Mutating a nanobody against an MmcQ/YjbR family protein

A phenylalanine in a loop of the target, an MmcQ/YjbR family DNA-binding protein from a Patescibacteria bacterium, sits among side chains from the starting nanobody's framework and its binding loops, the CDRs. The nanobody's CDR3 also reaches across the target's strands to a helix.

Target sequence: MTLTSLIDYAMDRPGSSQDFPFDQETMVIRVGGKIFLLTNVTRWQDGEAHVNLKCDPARAIQLHEAFSSITPGYHMNKKHWNTVLVDEGELSDDEIFAMVDDSYRLVADSLTKKLKTELGMV

Starting nanobody, 121 residues: QVQLQESGGGLVQAGGSLRLSCAASGRGFTILMAGWFRQAPGTEREFVAAIRASDDSTYYADSVKGRFTISIDKAKNTVYLQMNSLKPEDTAVYYCAALIEEEDGLLYIYWGQGTQVTVSS

Predicted complex (target, then binder):
Amino acid sequence: MTLTSLIDYAMDRPGSSQDFPFDQETMVIRVGGKIFLLTNVTRWQDGEAHVNLKCDPARAIQLHEAFSSITPGYHMNKKHWNTVLVDEGELSDDEIFAMVDDSYRLVADSLTKKLKTELGMV
Amino acid sequence: QVQLQESGGGLVQAGGSLRLSCAASGRGFTILMAGWFRQAPGTEREFVAAIRASDDSTYYADSVKGRFTISIDKAKNTVYLQMNSLKPEDTAVYYCAALIEEEDGLLYIYWGQGTQVTVSS
């Protein structure tokens, strides 16, 4: 998995945008203005790549038990966010992309029907 | 909903110091990142400093490195900017911003209303 492939996949989701809200290192990807993906872009060059993704709390518990590369969201609400350690190699690209899709859906579900229509998501 | 309120701005002589504060108030929230931005008349808003609340990692614009220090008091949900060796070009309205996680796990960026800093020569 490369940073470029992760960004391309996430940005292909309808209504997605990317920005650096504070510094040049913390990238966020949003749907309808709400964040569904966070990553420190410089860590991908250092072999310490990780990505924070929103997750259903019950599913998060199952993922933590199944994969050592999935931990409770570092510095975030541990019930709602996972940190995925990309460089450990335990997870396939398709498994990580599925987690991106789940995070996108959870956040997109919080948007109003009007906004979803304006963004072409319905 | 979270509100950010800046304080500590004012008039100061070149070479002087000021400490800005940004208090976050509301219910059921956690600050994940916070930062300071500034805007002088006729210019775009520019980044000054940021801090990650989890590990206190700090980030500074080149123009303020070595002179400004950002910090956070997590117990008070308050972010500080210690500004030393102030120059006339530091004159601007200073805005606090924060990346906030609310109880539903959704993330929001909130902005303060701004506080004026004026550095006279």

Every structure and binding outcome here comes from computation, and none is measured. Residues are numbered sequentially along each chain, not by an antibody scheme. Each round mutates the template, meaning the best design so far.

Round 1 changes Ala97 to Ser in CDR3, where the alanine rests against target Phe22. Would skipping this mutation mean missing a better predicted binder?

Result: No, predicted binding is about the same, and the template stays. Serine only grazes Phe22, and some contacts elsewhere rearrange. Its similar size probably makes it tolerable.

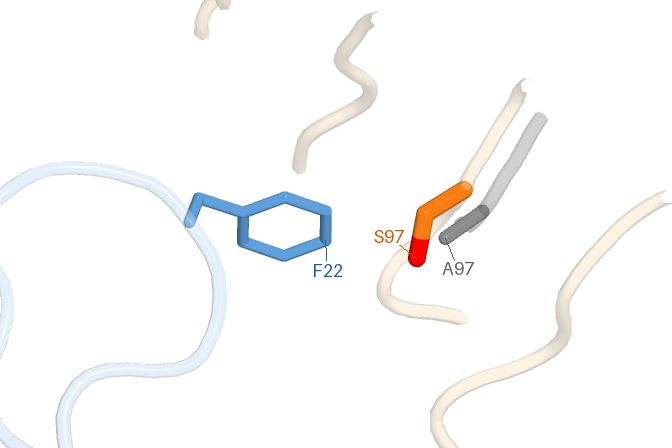
Ala97 to Ser beside target Phe22, with the old side chain gray, the new one orange and the target blue. Dashes in these pictures mark polar contacts in a single prediction; the text goes by what most predictions agree on, which may be fewer bonds.

Round 2 changes Asp104 to Glu and Leu106 to Ala in CDR3. The aspartate's backbone hydrogen-bonds to target Lys54, while the leucine lies against Lys54 and the target's helix residues Val107 and Ser110. Is predicted binding lost?

Result: Yes, it falls sharply, and no reliable complex emerges. Removing most of the leucine's nonpolar surface is a plausible cause, though this round cannot separate the mutations.

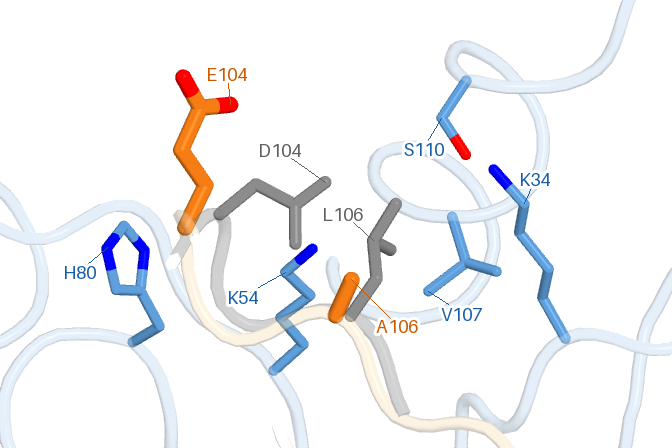
Asp104 to Glu and Leu106 to Ala, with target Lys34, Lys54, His80, Val107 and Ser110.

Round 3 changes Gly105 to Met in CDR3, where the glycine's backbone hydrogen-bonds to target Trp81. Is this variant predicted to bind worse than the template?

Result: Yes, far worse, and the nanobody cannot be placed with confidence. The loop may need glycine's small size or its unusual backbone freedom.

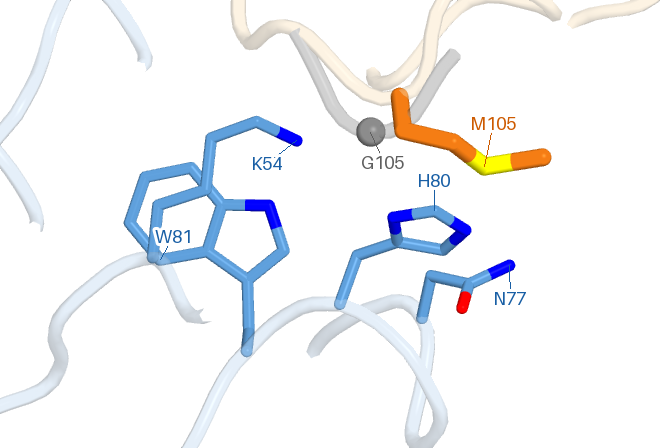
Gly105 to Met, with target Lys54, Asn77, His80 and Trp81.

Round 4 changes Met33 to Trp in CDR1 and Ala97 to Leu in CDR3. Both original residues touch target Phe22, and the methionine also meets target Thr26. Is the pair likely to make the binder stickier?

Result: No, it is predicted to be much less sticky, with no dependable binding arrangement. The larger side chains may crowd Phe22, but neither can be blamed individually.

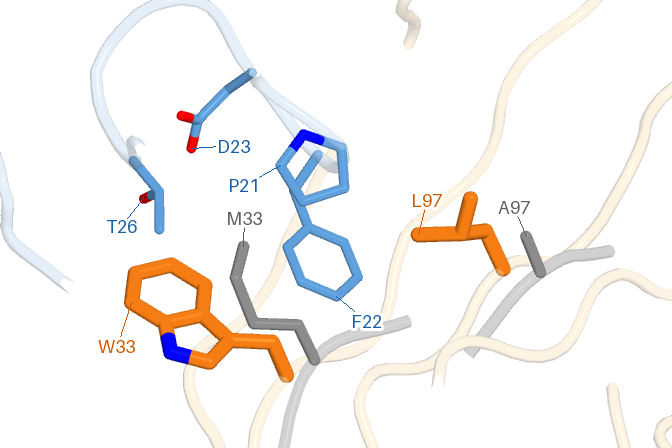
Met33 to Trp and Ala97 to Leu, with target Pro21, Phe22, Asp23 and Thr26.

Round 5 changes Leu107 to His in CDR3. The leucine nestles among target Ile35, Leu38, Met76 and Trp81. Would this leave predicted binding unaffected?

Result: No, it drops steeply, and the complex becomes uncertain. A polar, rigid ring is probably a poor match for this hydrophobic patch.

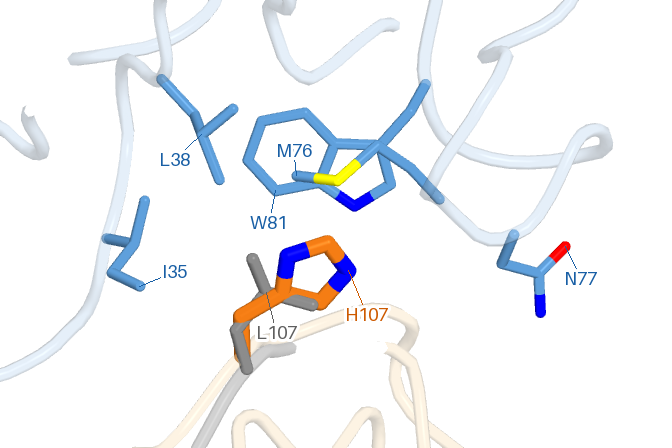
Leu107 to His, with target Ile35, Leu38, Met76 and Trp81.

Round 6 changes Gly105 to Glu, returning to the residue whose backbone bonds to target Trp81. Would leaving this out mean missing a better predicted binder?

Result: No, predicted binding declines greatly. The glutamate hydrogen-bonds to target His80 and, through its backbone, to target Lys54. However, the Trp81 bond disappears, the nanobody shifts, and its Met33 and Phe47 leave Phe22. Since methionine also fares badly, the trouble seems to be adding a sizeable side chain, whatever its charge.

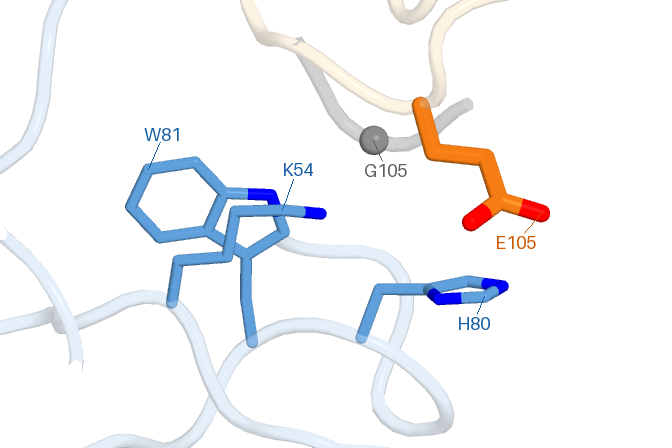
Gly105 to Glu, with target Lys54, His80 and Trp81.

Round 7 changes Asp104 to Ser, at the position that meets target Lys54 through its backbone. Does predicted binding suffer?

Result: No, it is roughly preserved, and the template stays. Serine keeps the backbone hydrogen bond, which suggests that the negative charge is dispensable here.

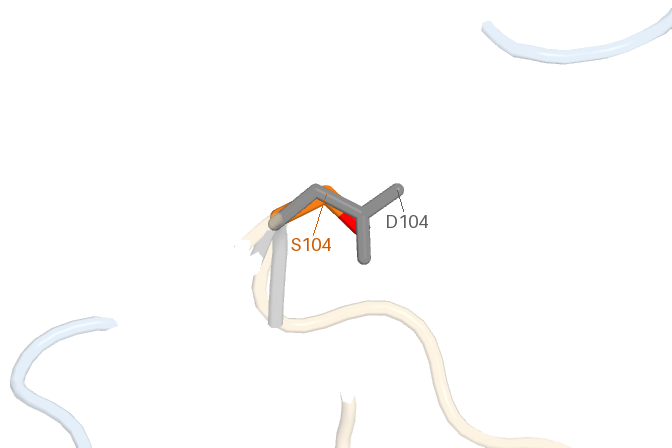
Asp104 to Ser, with no target residue near enough to draw.

Round 8 changes Leu99 to Phe in CDR3, where the leucine contacts target Phe22. Is the variant a weaker predicted binder than the template?

Result: Yes, much weaker, and no convincing complex forms. Aromatic rings can stack favorably, but this one may be too broad and stiff for the space.

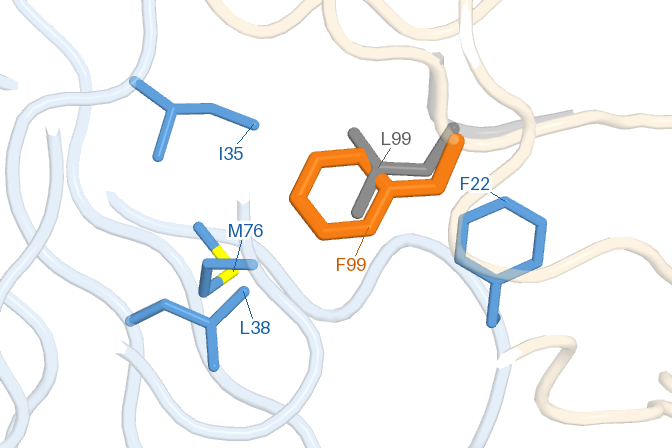
Leu99 to Phe, with target Phe22, Ile35, Leu38 and Met76.

Round 9 changes the binder's Gly35 to Asp in CDR1 and Ala98 to Leu in CDR3. Both original residues only brush target Phe22. Is the binder expected to become stickier?

Result: No, it is predicted to be far less sticky, and its placement is unresolved. Burying a charge beside the ring could be costly, as could the leucine's bulk, and the pair leaves both explanations open.

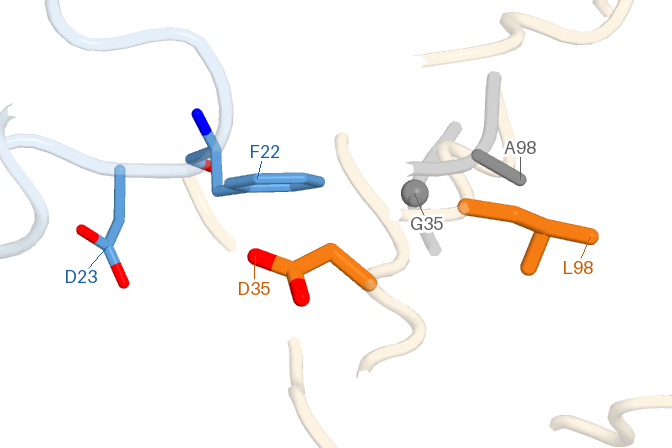
Gly35 to Asp and Ala98 to Leu, with target Phe22 and Asp23.

Round 10 changes only Gly35 to Met, giving that marginal neighbor of target Phe22 a nonpolar side chain. Is it true that predicted binding stays the same?

Result: No, it drops. The methionine does reach Phe22, as do binder Ile109 and Trp111, but binder Met33 and Phe47 lose the ring. The added bulk appears to trade the existing fit for a poorer one.

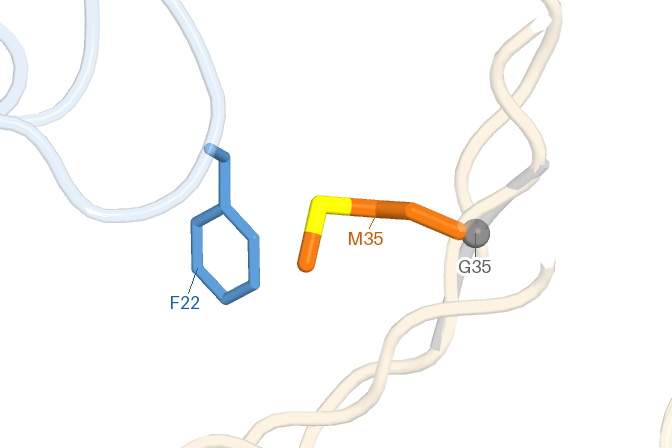
Gly35 to Met beside target Phe22, with the old binder overlaid on the new pose.

Round 11 changes Leu99 to Met, again replacing the CDR3 leucine that lies against target Phe22. Would dropping this from the panel mean missing a better predicted binder?

Result: Yes, it is predicted to bind better and becomes the template. Met99 keeps Phe22 and also reaches the target's strand residues Ile35 and Leu38. New hydrogen bonds appear elsewhere, including one between the backbones of binder Leu107 and target Ile35. A slender, flexible side chain probably threads into space that phenylalanine cannot use.

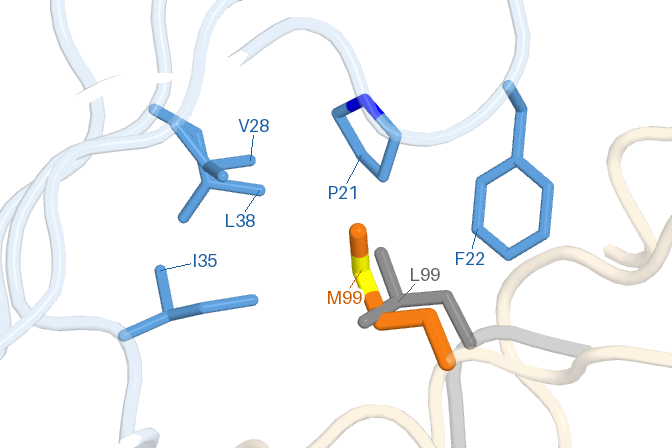
Leu99 to Met, with target Pro21, Phe22, Val28, Ile35 and Leu38.

Round 12 changes Ala97 to Val and Leu107 to Thr. In the new template, the alanine scarcely meets target Phe22, while the leucine contacts target Ile35, Leu38 and Trp81 and makes its backbone bond. Is predicted binding lost with this pair?

Result: Yes, it declines severely, leaving no trustworthy complex. Valine may crowd the ring, or the shorter, more polar threonine may cover the hydrophobic patch poorly, or both.

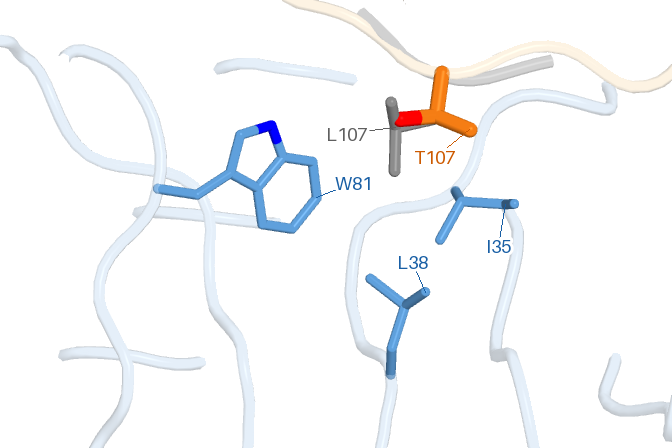
Leu107 to Thr, overlaid on the template's pose, with target Ile35, Leu38 and Trp81.

Round 13 changes Met33 to Leu in CDR1, where the methionine sits against target Phe22. Is this variant expected to bind worse than the template?

Result: Yes, predicted binding is worse. Leucine still touches Phe22, but binder Ala50 no longer does. The branched side chain may seat the ring less well than methionine, despite being hydrophobic too.

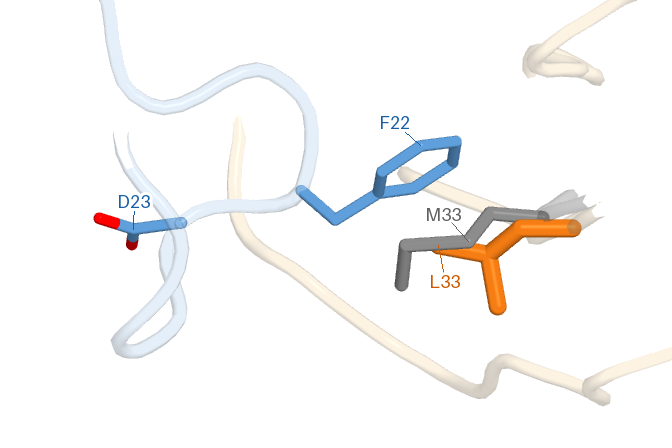
Met33 to Leu, with target Phe22 and Asp23.

Round 14 changes Ala97 to Trp, where the alanine lies at the edge of contact with target Phe22. Is this likely to make the binder stickier?

Result: No, it is predicted to be far less sticky, with no credible placement on the target. Given that serine is tolerated, the likeliest explanation is a lack of room for tryptophan.

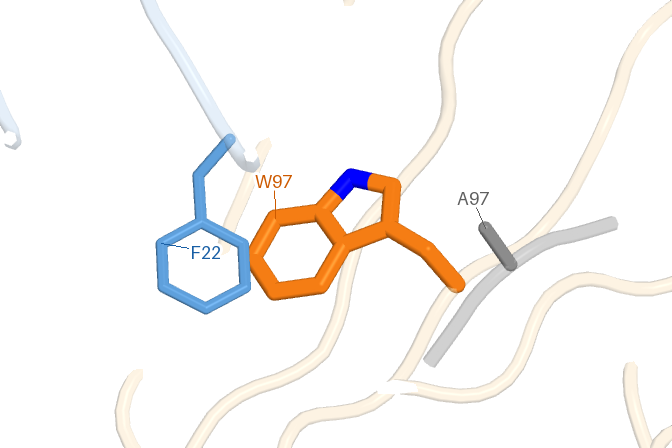
Ala97 to Trp beside target Phe22.

Round 15 changes Tyr108 to Glu and Ile109 to Thr in CDR3. The tyrosine rests on target Gly33 and Lys34, and the isoleucine on target Pro21, Arg30 and Ile35. Would the pair leave predicted binding unaffected?

Result: No, it rises, and both mutations join Met99 in the template. Glu108 forms a salt bridge with Lys34, Thr109 hydrogen-bonds to Arg30, and Met99 now touches Pro21. Polar partners seem to suit these positively charged target residues, although each mutation's share of the gain is unknown.

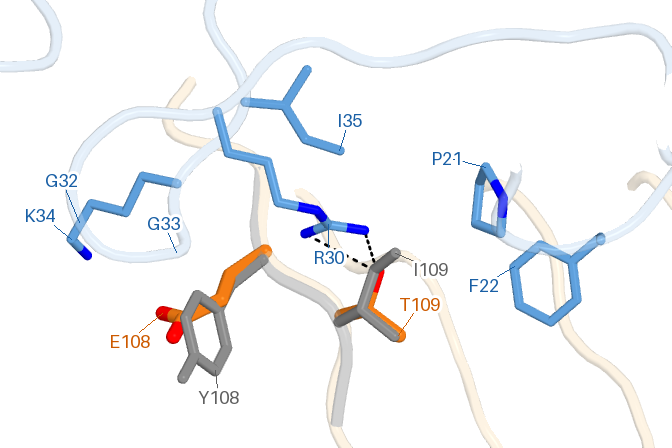
Tyr108 to Glu and Ile109 to Thr, with target Pro21, Arg30, Gly33, Lys34 and Ile35.

Round 16 changes the binder's Gly35 to Ala, adding a methyl group where glycine skims target Phe22. Would passing over it mean missing a better predicted binder?

Result: No, predicted binding declines. Alanine meets Phe22, but binder Ala50 loses the ring and Met99 loses target Pro21. Even this small addition seems to disturb the surrounding fit.

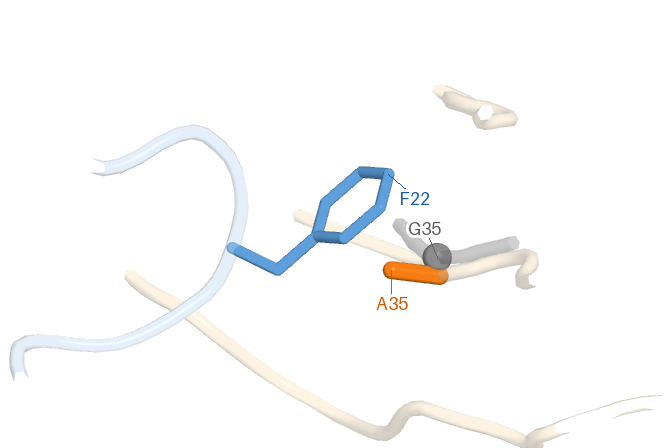
Gly35 to Ala beside target Phe22.

Round 17 changes Ala97 to Ser in the current template, where the alanine again rests against target Phe22. Is predicted binding lost in this setting?

Result: No, it holds about level, and the template keeps alanine. Serine maintains the contact, supporting the idea that small size matters more here than polarity.

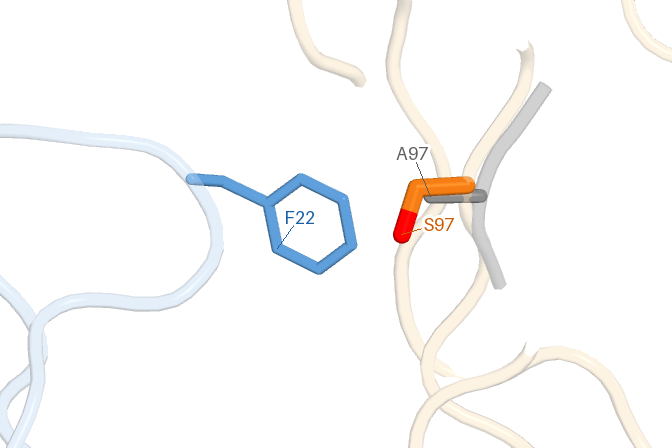
Ala97 to Ser beside target Phe22.

Round 18 changes Leu107 to Ile. The leucine touches target Ile35, Leu38 and Trp81, and its backbone hydrogen-bonds to that of Ile35. Is the variant predicted to bind worse than the template?

Result: No, it is predicted to bind better and becomes the template. Isoleucine keeps the backbone bond and the Ile35 and Trp81 contacts, but loses Leu38. Binder Met99 also leaves Phe22, and binder Glu101 loses a hydrogen bond to target Asn77, so the contacts do not explain the gain. Isoleucine's preference for an extended backbone might help it pair with the target strand.

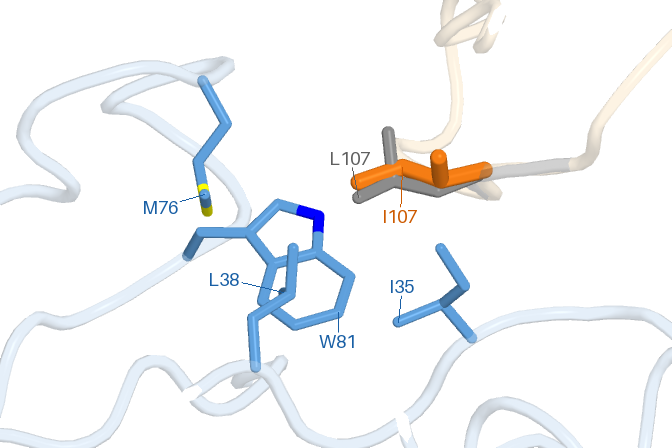
Leu107 to Ile, with target Ile35, Leu38, Met76 and Trp81.

The best design overall carries Leu99 to Met, Leu107 to Ile, Tyr108 to Glu and Ile109 to Thr. It is predicted to bind far better than the starting nanobody, with a confidently modelled interface.

Final sequence: QVQLQESGGGLVQAGGSLRLSCAASGRGFTILMAGWFRQAPGTEREFVAAIRASDDSTYYADSVKGRFTISIDKAKNTVYLQMNSLKPEDTAVYYCAAMIEEEDGLIETYWGQGTQVTVSS

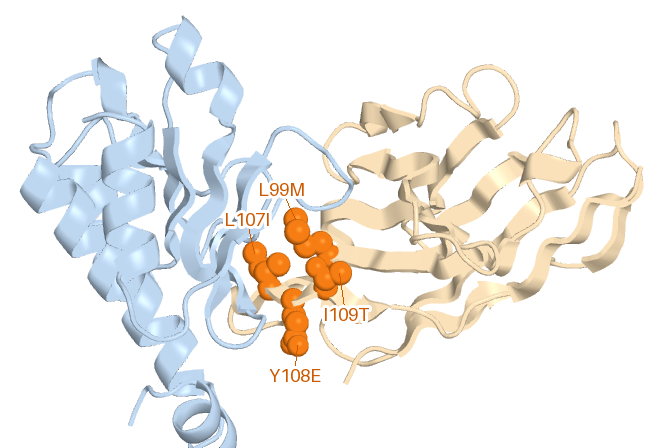
The whole final complex, with the target pale blue, the binder pale orange and the side chains that differ from the start as orange spheres.

Against this target, the predictions favor a close-fitting pocket for Phe22, lined by binder Met33, Phe37, Phe47, Ala50 and Ala97. They prefer methionine to leucine at binder position 33, glycine at 35, and a small residue such as alanine or serine at 97.

Along CDR3, they favor flexible methionine at 99 and isoleucine at 107 against the hydrophobic surface around target Ile35. Glu108 and Thr109, tested only together, suit target Lys34 and Arg30, although the glutamate touches the lysine without a salt bridge in the final model. Binder positions 104 and 105 bond through their backbones: 104 accepts aspartate or serine, while 105 is best left as glycine. Leu106 is probably worth keeping against the target helix, though its only test is paired.

The predictions argue against extra bulk around target Phe22, phenylalanine at binder position 99, histidine at 107 and long side chains at 105. A new contact is no assurance of better predicted binding when it unsettles the fit around it.